Scientist: The target is a PD(D/E)XK endonuclease domain-containing protein from Actinomycetota.

Target sequence: MQMAGLTTESRFDSANLRRAGSMLAAGWFALEGNQVSWPLEPCRYDLLVGGLGGIRRVQVKTTTVRVGSTWKVYLSTTSGGRTIYTPDEIDEFFVIDGDLNYYRIPIQAVEGVQAIHLGGYERFRLRKD

Starting minibinder: ERFREADFSAEALLRSPDYQEFARVADRGASADQLYDRFRGEFSRAILYLFIGVYQQQAHRAGRRPLQ

The predicted pose of the binder on its target:
């Protein structure tokens, strides 16, 4: 069987990665043994993730914006004025950069923050295997 | 035609023979771990995460049992 290897540039436009983001996150959580649900109606989180520690409300963010050696990602809404998420609304961000590195960032680590550079959040980076 | 990461379209994924084979194995009751182990030699981690995630969402929307 032949599979093309991952390309290093231009893998995705921002819309394609954004559309895939919640599915990639759901796959990660499922492999960690979590139950994954999607809200039926639009709301402030993309996934409900159930596990031994209870239910977590997860907002998925993606970025294709490289700044120097790192990625810049907005942690606010993408439509209608940029609204910052609060701990009352979500428990964590699942962030996917343009190289498909994944991060789980608790809302408490970025409370009140509109945007971050992922280079400062490497401690939240998920291992690839 | 082999599914590639550049084709992160849900419609293209659902039509792909690679996903359809994956879904057939999942429909027989394989767990997420079993699917990953079964297909890891054929697809990248990212494709497997995508396949698993899409399968879970399709099962959820249809009211079917999710992967274990």

All structures and binding effects here are computed, not measured.

What does the binder edit A32→Y do? That helix 3 alanine rests against target A30.

Colleague: It is predicted to diminish binding sharply, and no reliable pose emerges. Tyrosine is probably too bulky for this spot.

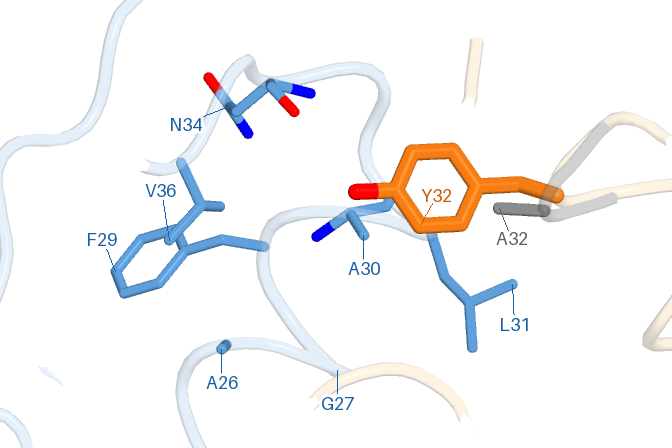
A32→Y overlaid on the earlier pose near target A30 and L31, with the old side chain gray, the new one orange and target residues blue. These views use one predicted model apiece and draw its polar contacts as dashes; the discussion ignores those that don't recur across predictions.

Scientist: What about F3→N/F43→H/R45→A? Neither phenylalanine has a steady contact, while R45 in helix 4 hydrogen-bonds to the backbone of target K128 and forms a salt bridge with D129.

Colleague: This mutant is predicted to diminish binding greatly and cannot be placed with confidence. Losing the arginine's polar contacts is a plausible cause, though the other edits may contribute.

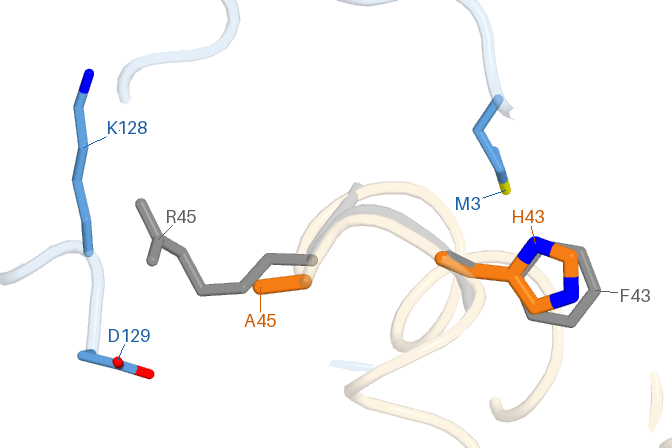
R45→A and F43→H overlaid on the earlier pose, with target K128 and D129.

Scientist: And D33→F/G53→Y/H60→Q? D33 grazes target L31, G53 skims target M23, A26, G27 and W38, and H60 lies against target S37 and W38, hydrogen-bonding to the latter's backbone.

Colleague: Together they are predicted to diminish binding severely, leaving no dependable pose. Tyrosine may not fit where glycine lets helix 4 approach the target, but its effect isn't isolated.

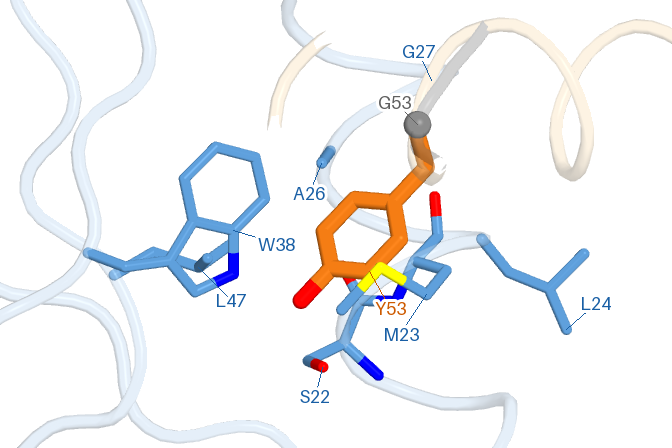
G53→Y overlaid on the earlier pose, among target M23, A26, G27 and W38.

Scientist: How does E42→D/Y49→F/V54→L fare? E42 has no steady partner, Y49 nestles among target L24, G27, W28, L31 and Y102, and V54 touches target M23.

Colleague: It is predicted to diminish binding steeply, with no trustworthy pose. Even conservative edits alter chemistry and shape, so the missing hydroxyl or the larger leucine could be responsible.

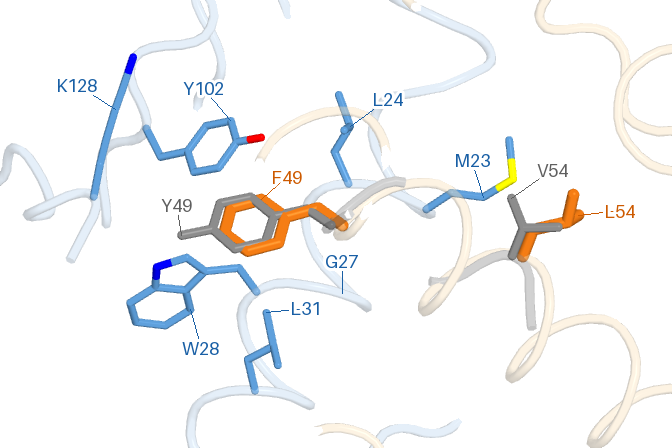
Y49→F and V54→L with target M23, L24, W28, L31 and Y102.

Scientist: Take E5→I/E42→M. E5, in the binder's opening loop, brushes target R11, F12 and L100, while E42 makes no lasting contact.

Colleague: The pair is predicted to diminish binding, so the start remains the incumbent. With the pose uncertain, contacts offer no explanation.

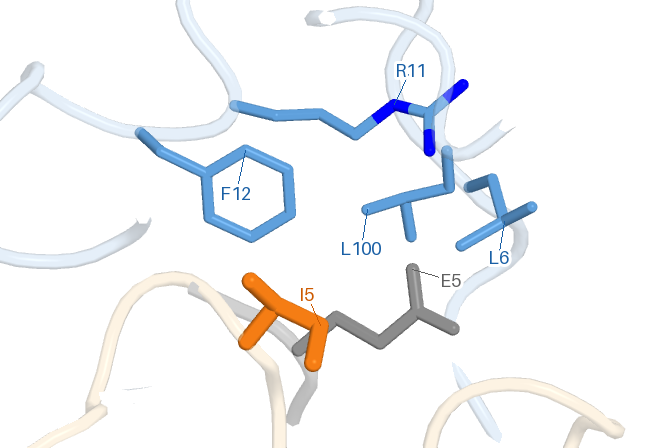
E5→I overlaid on the earlier pose, near target R11, F12 and L100.

Scientist: What of A46→D? This helix 4 alanine only just reaches target L24, L100 and Y102.

Colleague: It is predicted to boost binding and becomes the incumbent. The aspartate packs against target L100, hydrogen-bonds to Y102 and forms a salt bridge with K128, apparently engaging polar partners that alanine cannot. Meanwhile, binder H60 loses its contact with target S37 and its hydrogen bond to W38.

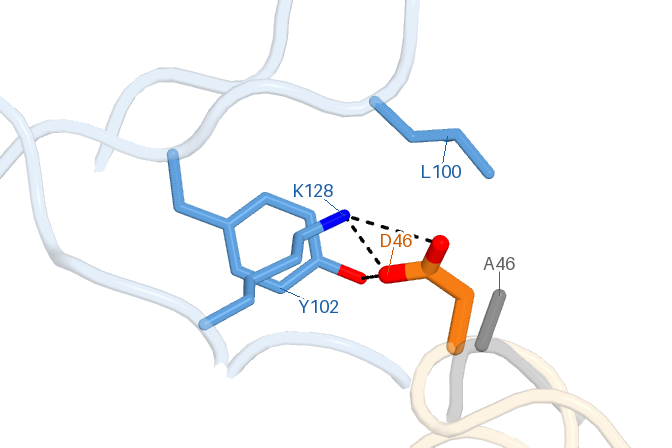
A46→D with target L100, Y102 and K128.

Scientist: Next is D33→R/D37→N in helix 3. D33 lightly touches target L31, and D37 has no steady contact.

Colleague: These edits are predicted to boost binding, and both carry forward. R33 lies against target L31, hydrogen-bonds to its backbone and pairs with D129. Binder Y36 and Y49 also gain contacts with target D129, though binder I52 leaves target L31. Removing negative charge and adding positive charge near an acidic residue probably helps, but neither edit is tested alone.

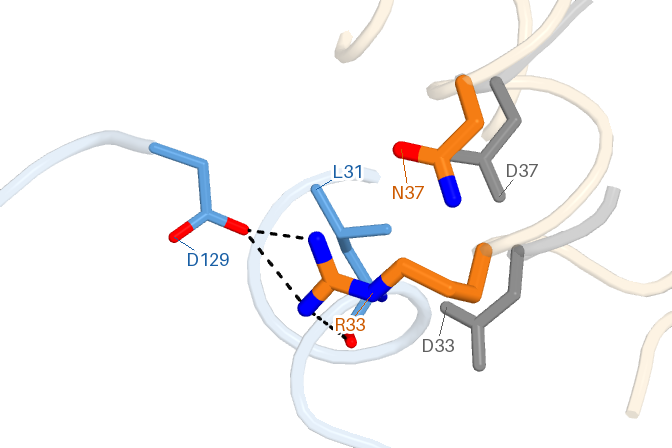
D33→R/D37→N with target L31 and D129.

Scientist: And E5→M/G53→A? E5 now rests on target L6 and F12, and G53 still skims the patch around target A26.

Colleague: That combination is predicted to diminish binding. M5 meets target F12 and L24, and A53 meets target M23 and A26. The pose shifts, separating binder F8 from target F12 and binder A32 from target A30. Even a methyl at position 53 may displace the helix, although methionine could share the blame.

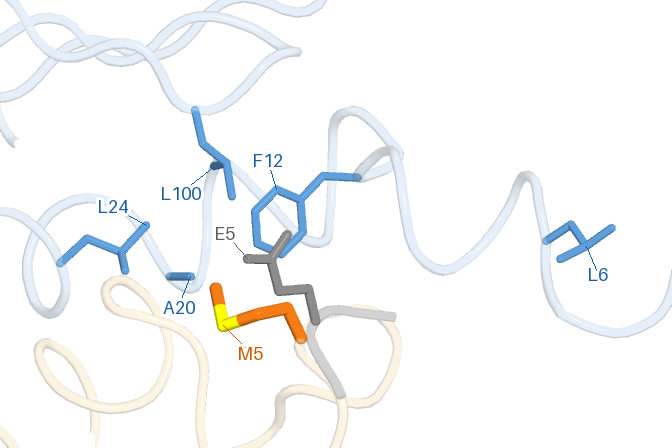
E5→M with target L6, F12 and L24.

Scientist: What happens with D46→L/L50→R/Q57→V? D46 engages target L100, Y102 and K128, L50 touches target M23 and L24, and Q57 touches target M23 and W38.

Colleague: The mutant is predicted to diminish binding drastically and has no convincing pose. It removes the aspartate's polar bonds and puts a charge against a hydrophobic patch, and either could be costly.

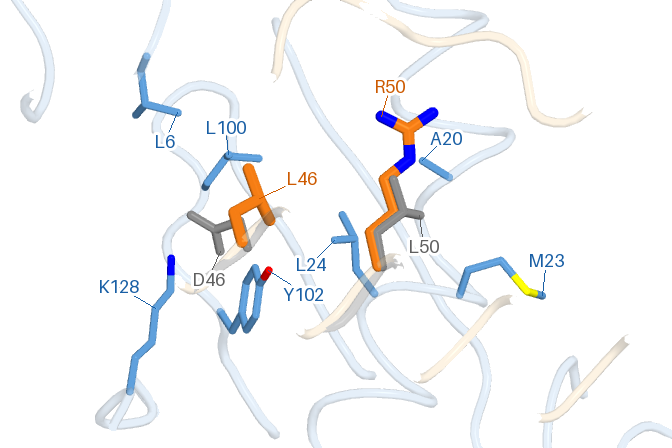
L50→R and D46→L overlaid on the earlier pose, with target M23, L24, Y102 and K128.

Scientist: What about H60→Q alone? In the incumbent, the histidine touches only target W38.

Colleague: By itself it is predicted to boost binding, and it is kept. Q60 contacts target S37 and W38 and restores the backbone hydrogen bond, perhaps because its flexible amide reaches more easily. The pose shifts, and binder I52 packs against target L31 while binder R33 stops doing so. This edit appeared earlier in a losing mutant, so a combination's result needn't apply to each member.

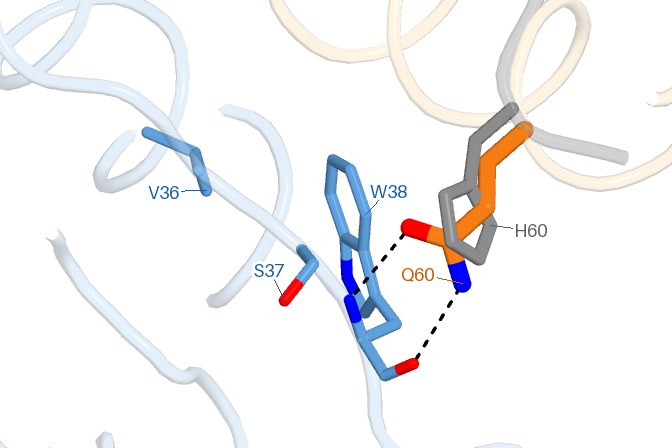
H60→Q with target V36, S37 and W38.

Scientist: Consider E5→L/A10→L/Q56→M. Neither E5 nor A10 has a steady contact in this pose, and Q56 leans on target W38.

Colleague: The trio is predicted to boost binding, giving a new incumbent. L5 settles against target F12 and L100, and M56 spans target A26, A30, V36 and W38, while binder L10 finds no steady partner. Better hydrophobic coverage is the likely reason, though the credit can't be divided.

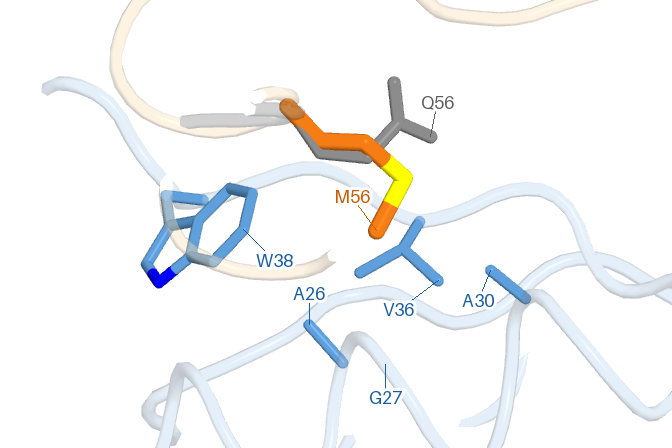
Q56→M with target A26, A30, V36 and W38.

Scientist: And D46→E? The aspartate still touches target L100 and bonds with Y102 and K128.

Colleague: Predicted binding is essentially unchanged, so D46 stays. Glutamate keeps the target L100 contact and K128 salt bridge but lacks the Y102 hydrogen bond, suggesting that charge matters more than that bond.

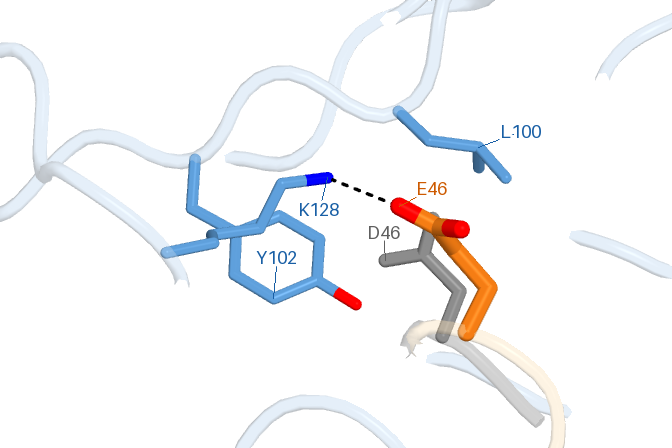
D46→E with target L100, Y102 and K128.

Scientist: How about A6→V? This loop alanine touches target F12, and its backbone hydrogen-bonds to target N16.

Colleague: Binding is expected to stay about level, and the incumbent stands. Valine keeps both interactions and adds contact with target R11. A backbone bond presumably tolerates a modest change of side chain.

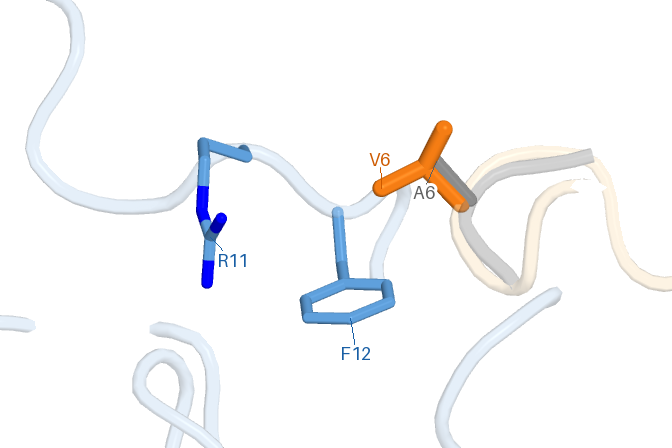
A6→V with target R11 and F12.

Scientist: What does Y36→S do? That helix 3 tyrosine lies against target L31 and D129.

Colleague: It makes little difference to predicted binding and isn't adopted. Serine still touches target L31, while binder R33 loses its salt bridge to target D129. Neither the ring nor that bridge seems essential here.

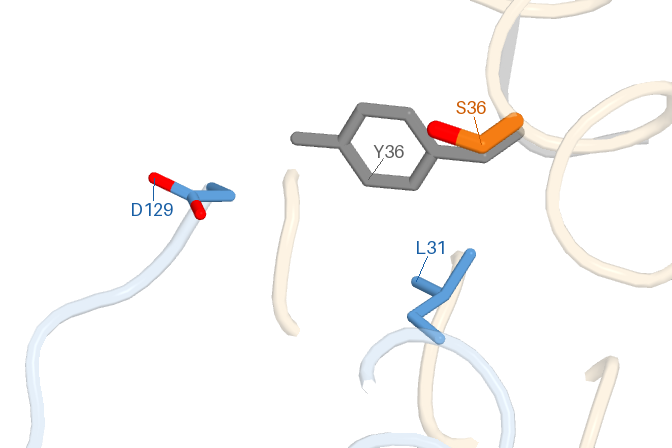
Y36→S with target L31 and D129.

Scientist: And G53→M? The glycine has only glancing contact with target M23, A26, G27 and W38.

Colleague: This edit is predicted to diminish binding heavily. Methionine presses against target M23, A26 and G27, but binder A32 loses target A30 and L31, and binder F8 loses target M23. A side chain here probably acts as a wedge, which also fits the tyrosine and alanine mutants.

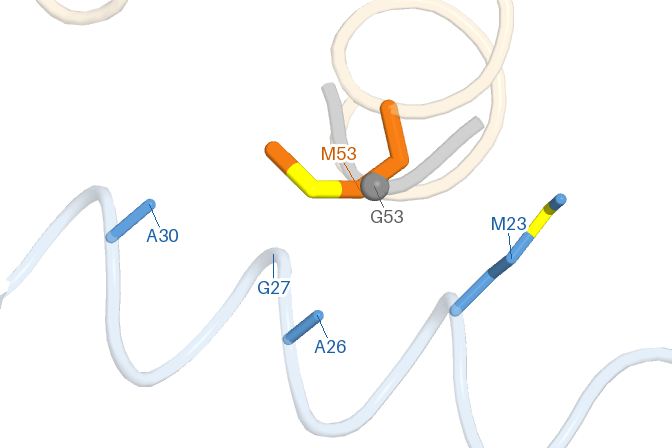
G53→M with target M23, A26, G27 and A30.

Scientist: What about Y49→W/L50→D? Y49 sits among target L24, G27, W28, L31, Y102 and K128 and hydrogen-bonds to the D129 backbone. L50 touches target L24.

Colleague: They are predicted to diminish binding greatly, and no reliable pose remains. Tryptophan may overfill the tyrosine's site, or aspartate may be poorly tolerated beside a hydrophobic surface.

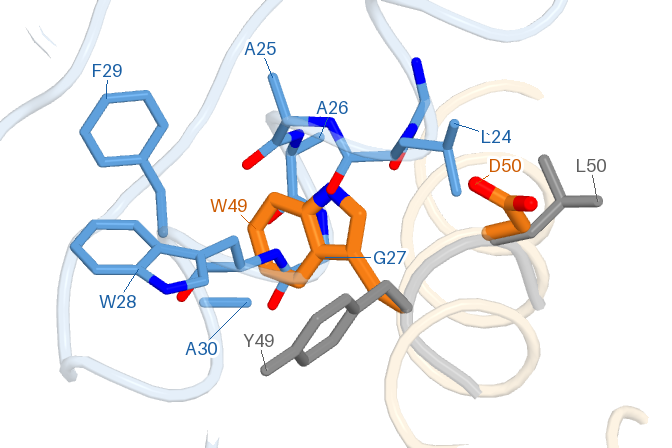
Y49→W/L50→D overlaid on the earlier pose, with target M23, L24, G27 and W28.

Scientist: Which design comes out best overall?

Colleague: The incumbent carrying E5→L/A10→L/D33→R/D37→N/A46→D/Q56→M/H60→Q. Together these edits are predicted to boost binding greatly over the start, with a confidently modelled interface.

Final sequence: ERFRLADFSLEALLRSPDYQEFARVADRGASARQLYNRFRGEFSRDILYLFIGVYMQQAQRAGRRPLQ

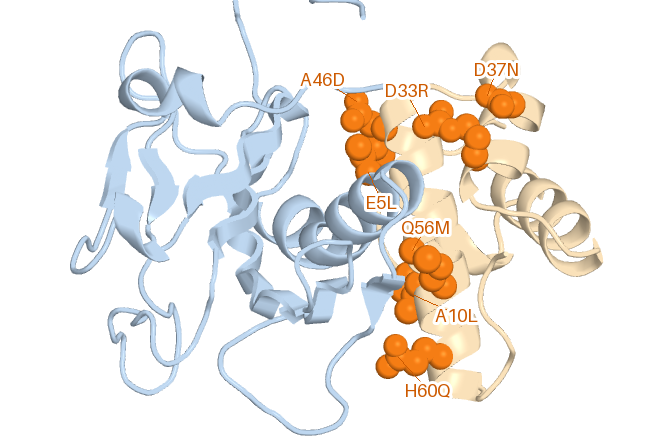
The whole final complex, with the target pale blue, the binder pale orange and side chains that differ from the start as orange spheres.

Scientist: So what does this target want from a binder?

Colleague: The predictions favor helix 4 lying close along the target's largely hydrophobic helix, from M23 to L31. Binder Y49 is central, supported by nonpolar L50, I52, V54 and M56, while loop residues L5 and F8 cover the region around target F12 and A20. At the edges, they favor an acid at binder position 46 facing target K128, glutamine at 60 reaching the target W38 backbone, and R33 with N37 in place of two aspartates. Binder R45 is probably worth keeping, while positions 6 and 36 allow some variation.

They argue against bulk at binder position 32 and for keeping glycine at 53. With less certainty, because those edits came in groups, they also discourage replacing Y49 or putting either charge at 50.